Edits to a helical minibinder against ribosomal protein uS8

The surface that the binder covered on small ribosomal subunit protein uS8 ran from the target's amino terminus, across the start of a helix and a neighbouring turn, to an exposed loop bearing a proline and a phenylalanine. The binder was a 63-residue chain with two helices. All structures and outcomes described here came from computation, and none was measured in an experiment.

Target sequence: MNLSDPVANMLTSIRNANMRGYKTVIFPYSVFKWQICKKLVGNNFLSQCWYDDKNRNIKVDIKYANQNSRIHQIKKISKPSQHIHWQVAELKKNCRGRGFYFISTPFGLLTHREALAKNQGGKIIFFIS

Starting binder: QYRPEYERLARESLEEGRRLYEELRAAGDNSEEARERLANAQEDIELFQELVEEHERMRRRQQ

The predicted pose of the binder on its target:
Amino acid sequence: MNLSDPVANMLTSIRNANMRGYKTVIFPYSVFKWQICKKLVGNNFLSQCWYDDKNRNIKVDIKYANQNSRIHQIKKISKPSQHIHWQVAELKKNCRGRGFYFISTPFGLLTHREALAKNQGGKIIFFIS
Amino acid sequence: QYRPEYERLARESLEEGRRLYEELRAAGDNSEEARERLANAQEDIELFQELVEEHERMRRRQQ
């Protein structure tokens, strides 16, 4: 477990549950993790998410259709030791093909398509396909 | 382009992170789980402080 990268720990928990076919994943709350989970629900990778205020945990359900989830790959891009920022030109060049890059911007957490639509670059948090 | 509603959201996120950090620190729990939660809150503070500063820079340029 990587205690110095809470987002990576969350993404690893989701990846492991997906590989095992589990529906529900639980992990410690943070404001940024909550924002990520809401975006994943909005992009149909998770079916829903809840905040368990008593235990200060986030609970998420992975979305399955026909016994398969939509998740093929989850990869953290920026690390504590190396922050990756892409401007619009770099987004156009690097964000090709299937999948979603999630970018932290002044306008909130955006997919690469949303960021391009706003002509906005930012810090590349993770990729999911 | 500067938009006040996004600065407000960044500030609200920062304030929530700081509140959580203070609650966890005040609890004085030295368990590994508590240290992890404190690290989560600290990372929130760092992230949202940077976003608040970016919004302040954007606002100043507009003025």

At the start, the binder's second helix lay along the target from Leu3 past Val31 and Phe32 to Pro106, while its first helix reached Tyr29, Arg56 and Phe107 of the target. Every edit was made in the binder, on the best design so far, and each new design was compared with that one.

The first design had asparagine in place of Ala10, a first-helix residue with no steady target contact. It was expected to be a stronger binder, and Asn10 was carried forward. The new amide formed a hydrogen bond to the backbone of the target's Pro106, and the binder's Arg3, Leu51 and Glu54 gained contacts with the same loop. A short polar side chain probably helped to anchor a loop that alanine could not reach.

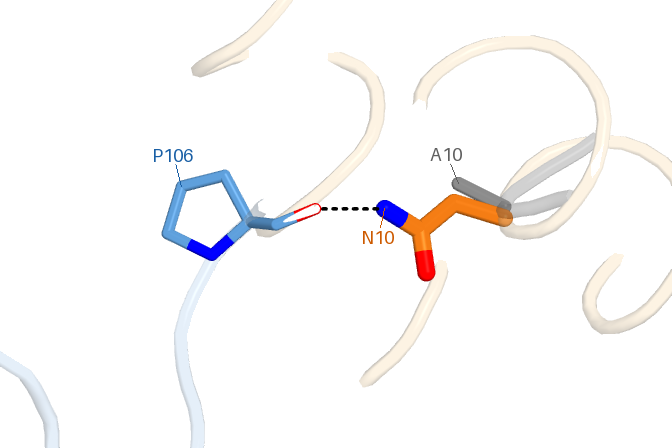
Asparagine (orange, new) in place of Ala10 (gray, old), beside Pro106 of the target (blue). Each close-up shows one of several predicted models, with close polar atoms joined by dashes; the discussion ignores those that don't recur across predictions.

The next design carried lysine in place of Arg37. This second-helix arginine lay against the target's Pro28 and Arg56 and made hydrogen bonds to Asn57 and the backbone of Asn55 and Arg56. The result was a large predicted loss. Lysine kept the packing and the bond to Asn55 but gave up the others. Since the charge was unchanged, the site probably needed the branched guanidinium group, which can serve several acceptors at once.

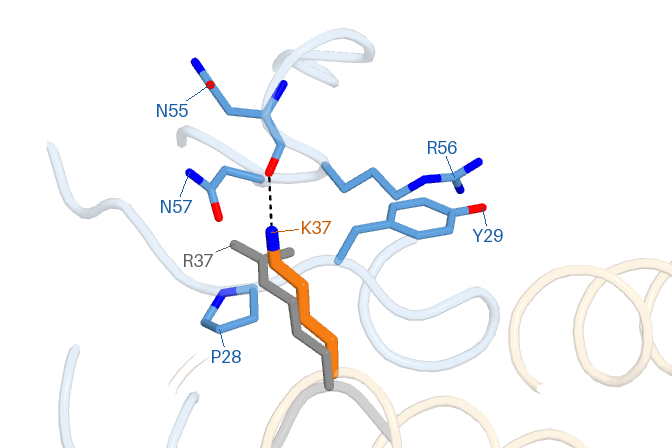
Lysine in place of Arg37, with the target's Pro28, Asn55, Arg56 and Asn57.

Histidine in place of Asn10 altered the side chain bonded to the backbone of the target's Pro106. This design was expected to be a weaker binder. The hydrogen bond survived, but the binder's Leu51 came away from Pro106. The bond alone therefore did not explain the preference for asparagine, and the bulkier ring may have fitted less well.

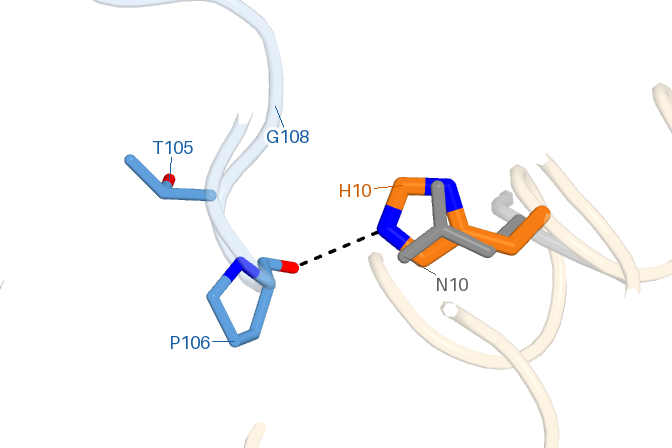
Histidine in place of Asn10, near the target's Thr105, Pro106 and Gly108.

One design combined methionine in place of Tyr6, glutamine in place of Leu24 and tryptophan in place of Asn40. Tyr6 had rested on the target's Phe107, Asn40 on its Pro6 and Ser30, and Leu24 had no regular partner. A large predicted loss followed, and the binder could not be placed reliably on the target. Tryptophan may have crowded the middle of the interface, although the three edits could not be separated.

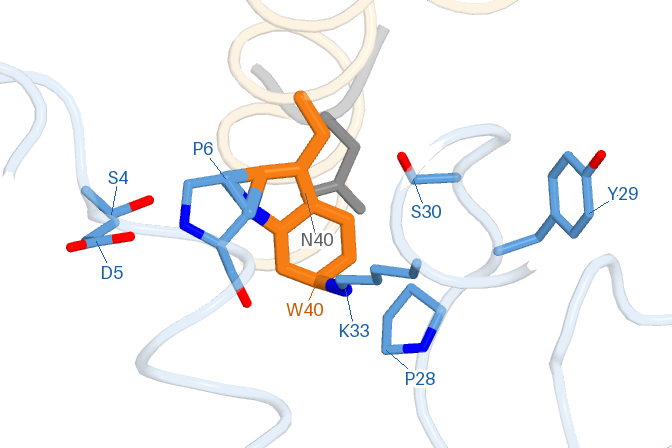
Tryptophan in place of Asn40, among the target's Pro6, Tyr29, Ser30 and Lys33.

With methionine in place of Glu54, a second-helix residue that leaned on the target's Pro106, predicted binding was about the same, and glutamate stayed. Methionine met the same proline, suggesting that this contact depended on the carbon chain more than on the charge.

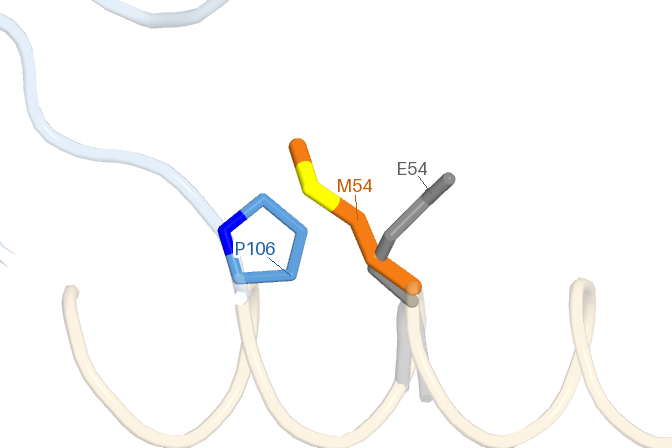
Methionine in place of Glu54, beside the target's Pro106.

Glutamate in place of Arg3 reversed a charge in the binder's amino-terminal loop, where the arginine lay on the target's Phe107. The outcome was a predicted loss, even though glutamate still touched Phe107 and added a salt bridge to the target's Lys118. The contacts did not explain this, but an exposed salt bridge often adds little, and a negative charge may have suited the aromatic neighbour poorly.

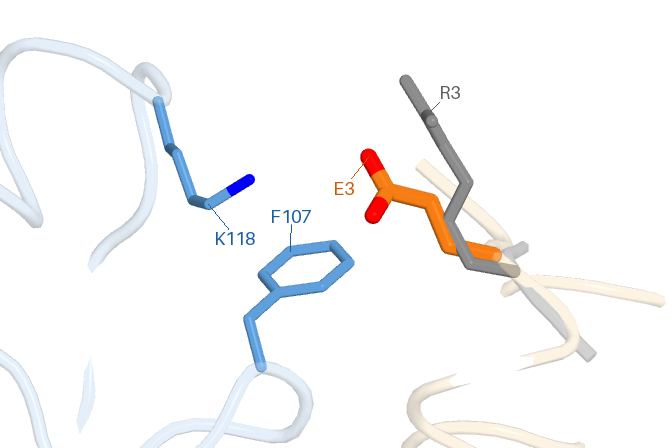
Glutamate in place of Arg3, with the target's Phe107 and Lys118.

Another design had arginine in place of Ser13, isoleucine in place of Glu36 and glutamine in place of Leu51. On the target, Ser13 had grazed Val31 and Gln35, Glu36 had grazed Asn9 and Pro28, and Leu51 had sat against Pro106. It was expected to be a much weaker binder. Arg13 and Ile36 packed more extensively, and Gln51 bonded to the target's Ser104, but the binder's His55 lost its hydrogen bond to Pro106. Trading nonpolar packing at position 51 for a polar contact may have been costly, though no edit was isolated.

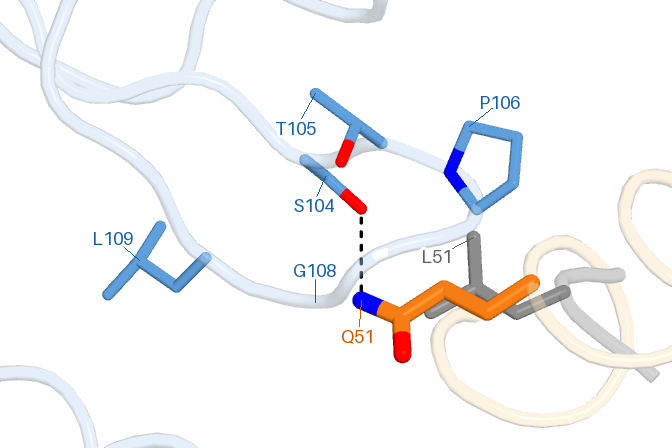
Glutamine in place of Leu51, near the target's Ser104, Thr105 and Pro106.

Valine in place of Leu47 shortened the second-helix side chain that met the target's Phe32. This brought a predicted gain, and Val47 joined Asn10 in the best design so far. Valine still met Phe32, while the binder's Asp44 gained a hydrogen bond to the target's Ser30 and its Glu32 and Glu36 reached the target's Met1. Although Asn40 left the target's Pro6, the smaller side chain probably let the helix settle more favourably overall.

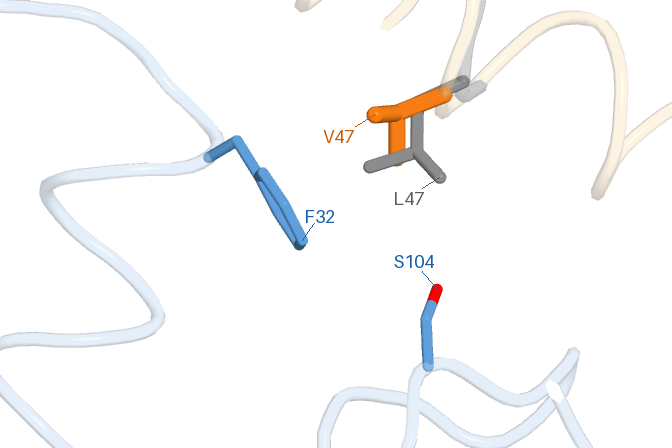
Valine in place of Leu47, with the target's Phe32 and Ser104.

A further design had tyrosine in place of Glu43, methionine in place of Asp44 and tyrosine in place of His55. Glu43 had covered the target's Pro6 and Val7, close to the like charge of Asp5. Asp44 had bonded to the target's Ser30 and the backbone of Val31 and Phe32, and His55 to the backbone of Pro106. The predicted loss was large, with no dependable model of the complex. Removal of Asp44 was a plausible but unproven cause, since a carboxylate suits the free backbone amides at the start of a helix and methionine cannot substitute for it.

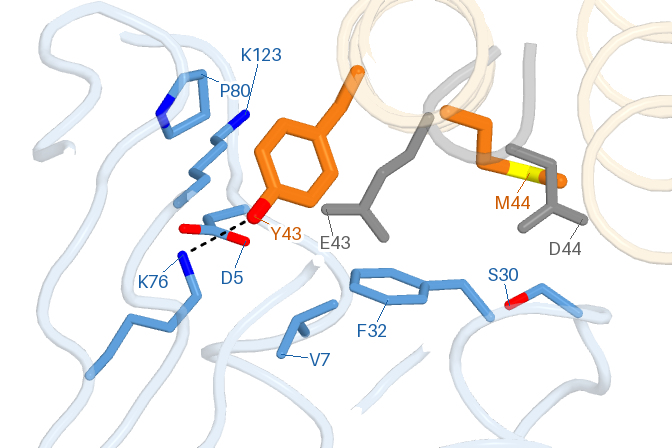
Tyrosine in place of Glu43 and methionine in place of Asp44, near the target's Asp5, Val7, Ser30 and Phe32.

Alanine in place of Tyr6 removed the ring that lay against the target's Phe107. Predicted binding was essentially unchanged, and tyrosine was retained. Alanine still reached Phe107, so the ring appeared dispensable.

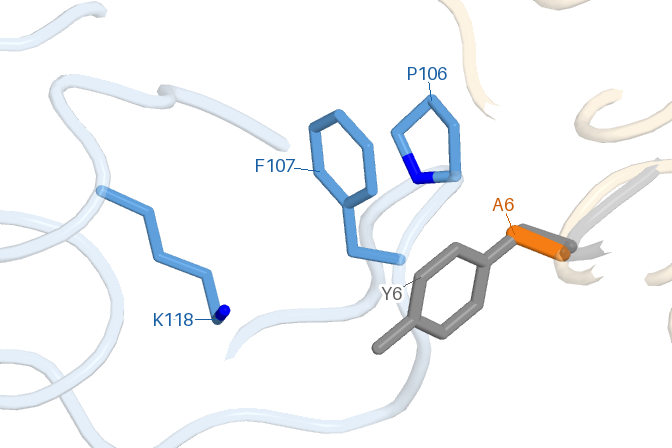
Alanine in place of Tyr6, with the target's Pro106, Phe107 and Lys118.

Aspartate in place of Glu23 shortened a first-helix residue that formed a salt bridge with the target's Arg56. There was no clear predicted gain or loss, and the edit was set aside. Aspartate made no lasting contact, which suggested that the bridge had contributed little.

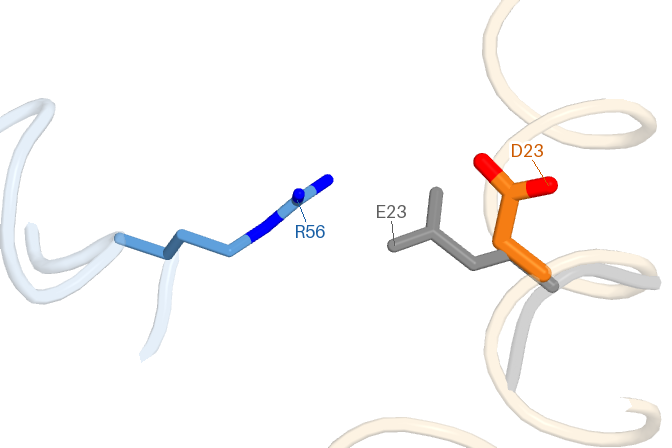
Aspartate in place of Glu23, beside the target's Arg56.

Isoleucine in place of Arg25 changed a first-helix position with no steady target contact. The design was expected to be a far weaker binder. Isoleucine made no contact either, yet the binder's Tyr6, Asn10 and Glu16 lost their interactions with the target's Phe107, Pro106 and Tyr29, respectively. The effect was probably indirect, through a change in the shape or placement of the first helix.

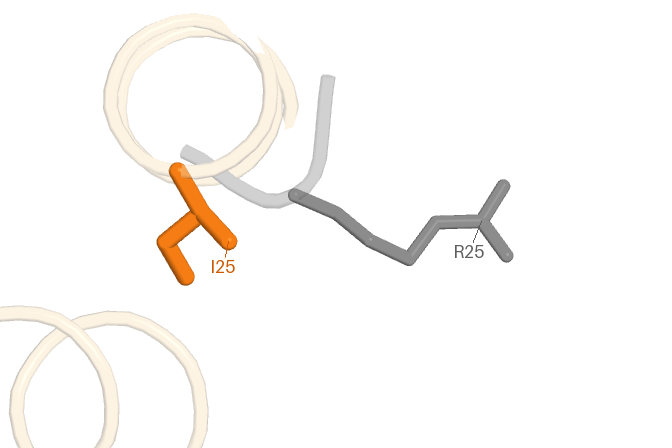
Isoleucine in place of Arg25, with the earlier binder laid onto the new pose and no target residue near enough to draw.

Phenylalanine in place of Gln1 was combined with tyrosine in place of Glu36 and lysine in place of Leu51. On the target, Gln1 had brushed Phe107, Glu36 had packed against Met1, Leu3 and Pro28, and Leu51 against Thr105 and Pro106. The combination gave a large predicted loss. Phe1 remained peripheral, Tyr36 added hydrogen bonds to the target's Pro6 and Lys33, and Lys51 bonded to the backbone of its Thr105, while the binder's Asp44 lost its bond to Ser30. This was again a loss with Glu36 removed and position 51 made polar, so either change could have been responsible.

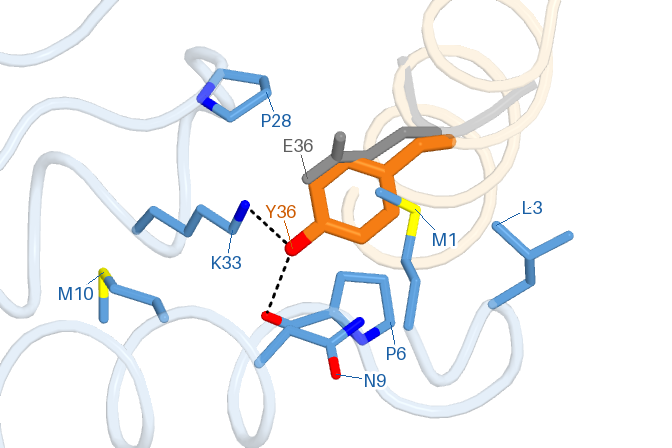
Tyrosine in place of Glu36, among the target's Met1, Leu3, Pro6, Pro28 and Lys33.

On the first helix, one design had leucine in place of Glu16, tryptophan in place of Leu20 and lysine in place of Glu23. Glu16 had bonded to the target's Tyr29 and touched Val31, while Leu20 had skimmed the target's Arg56 and Glu23 had paired with it. Predicted binding stayed level, and the edits were dropped. Leu16 and Lys23 had no steady partners, but Trp20 lay against Arg56. Either the lost polar contacts mattered little or the tryptophan made up for them.

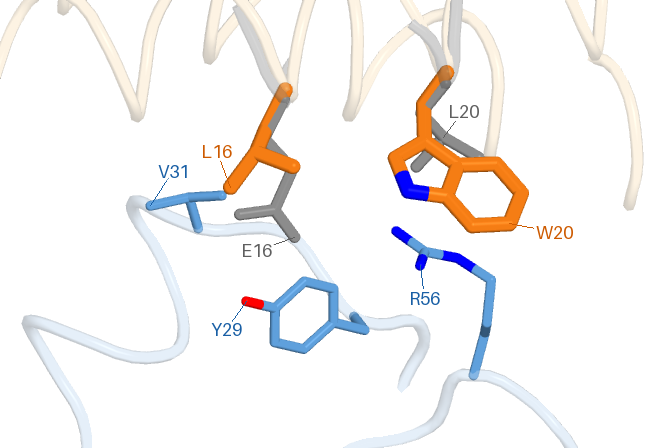
Leucine in place of Glu16 and tryptophan in place of Leu20, with the target's Tyr29, Val31 and Arg56.

Glutamine in place of Arg35, a second-helix residue only just in reach of the target's Leu3, made no appreciable predicted difference and was not kept. The contact remained marginal, as suited a position on the rim.

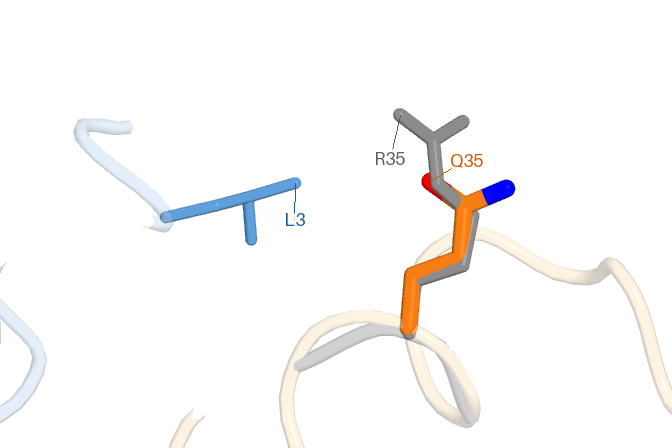
Glutamine in place of Arg35, beside the target's Leu3.

Proline in place of Arg3 and valine in place of Tyr6, both residues that met the target's Phe107, came together with isoleucine in place of Leu51, which met Thr105 and Pro106. The design was expected to bind about as well and was not adopted. All three kept their partners, and the binder's Tyr2 moved onto the loop as Met58 left it. The loop seemed to accept varied nonpolar side chains.

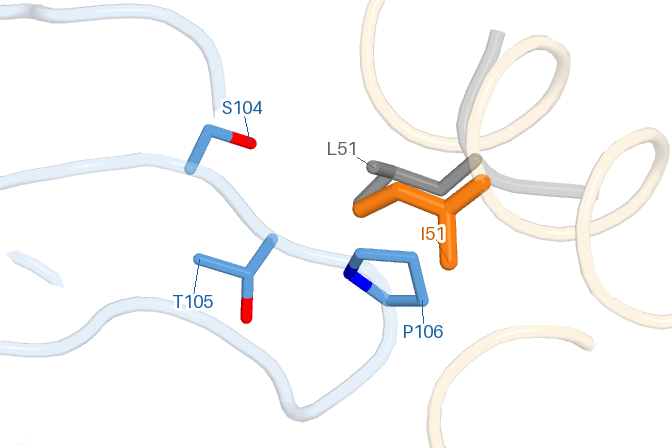
Isoleucine in place of Leu51, with the target's Ser104, Thr105 and Pro106.

Glutamine in place of Glu32 neutralised a second-helix residue lying against the target's Met1. The prediction scarcely moved, and glutamate remained. Glutamine kept the contact, so the charge appeared unimportant. The binder's Asp44 lost its bond to the target's Ser30 here too, indicating that this bond alone was not decisive.

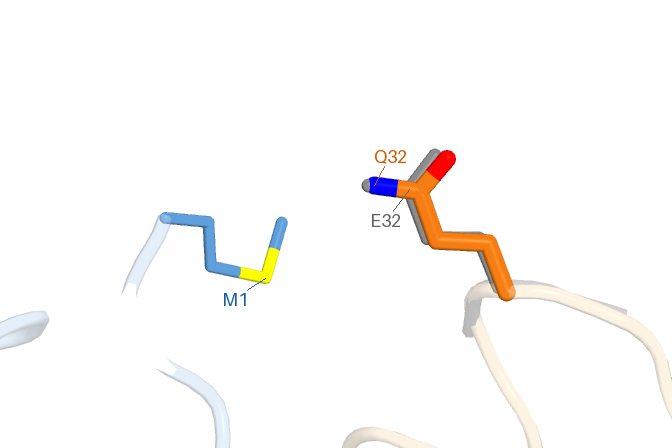
Glutamine in place of Glu32, beside the target's Met1.

Tryptophan in place of His55 enlarged a residue that packed against the target's Pro106 and bonded to its backbone. The design was expected to be neither stronger nor weaker, and histidine stayed. Tryptophan gave up the hydrogen bond but spread over both Pro106 and Phe107, apparently an even exchange.

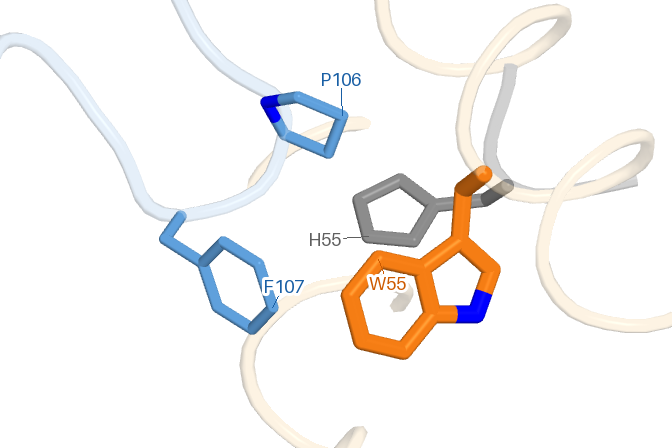
Tryptophan in place of His55, with the target's Pro106 and Phe107.

Serine in place of Arg3 was tried with aspartate in place of Glu33 and asparagine in place of His55. Arg3 had lain on the target's Phe107, His55 had held its Pro106, and Glu33 had no regular partner. This design was expected to be a stronger binder, and all three edits were kept. Ser3, Asp33 and Asn55 only brushed the target's Phe107, Pro28 and Pro106, respectively. Elsewhere, the binder's Leu20 and Asn40 engaged the target's Tyr29 and its Ala39 reached Leu3, while Leu51 left Pro106. The shorter side chains may have allowed a better overall seating, but none could be credited alone.

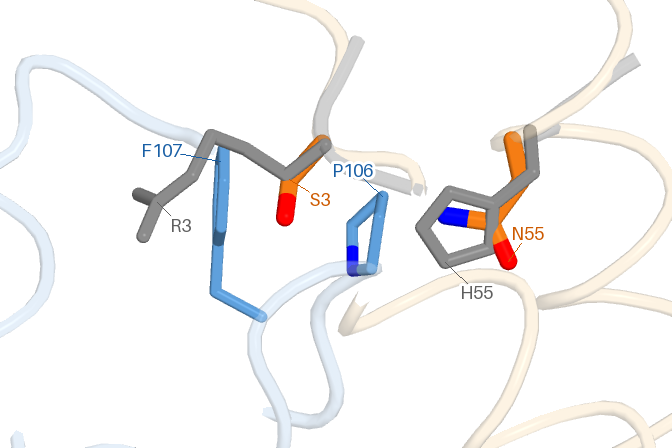
Asparagine in place of His55 and serine in place of Arg3, near the target's Pro106 and Phe107.

That design, carrying Ser3, Asn10, Asp33, Val47 and Asn55, was the best overall. Its interface was modelled with confidence, and it was expected to be a much stronger binder than the starting sequence.

Final binder: QYSPEYERLNRESLEEGRRLYEELRAAGDNSEDARERLANAQEDIEVFQELVEENERMRRRQQ

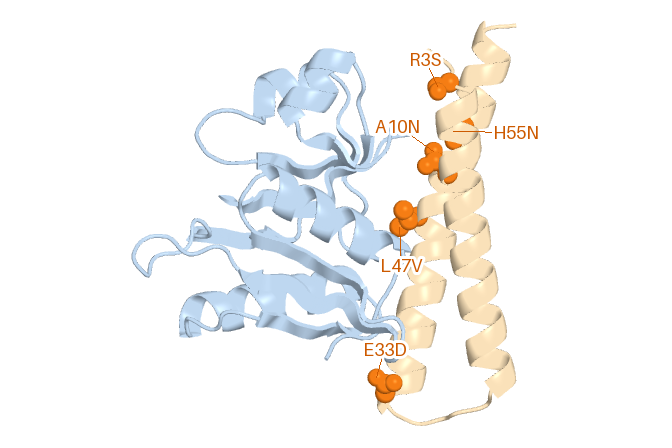
The final complex, with the target in pale blue, the binder in pale orange and the side chains that differ from the start as orange spheres.

Against this target, the predictions favoured arginine at binder position 37 for the target's Asn55–Asn57 turn, asparagine at position 10 for the backbone of Pro106, and a small nonpolar valine at position 47 against Phe32. Less directly, they supported Asp44 at the start of the target's Val31–Phe32 helix, glutamate at position 36 and a nonpolar residue at position 51. The binder's Phe48 also packed on that helix but was never varied. Binder positions 6, 23, 32, 35, 54 and 55 tolerated change. The predictions argued against lysine at position 37, histidine at 10, glutamate at 3 and isoleucine at 25, and, from combined edits only, against bulky residues at 40, 43 and 44. Extra contacts did not by themselves bring a predicted gain, and compact side chains that preserved the central polar contacts fared best.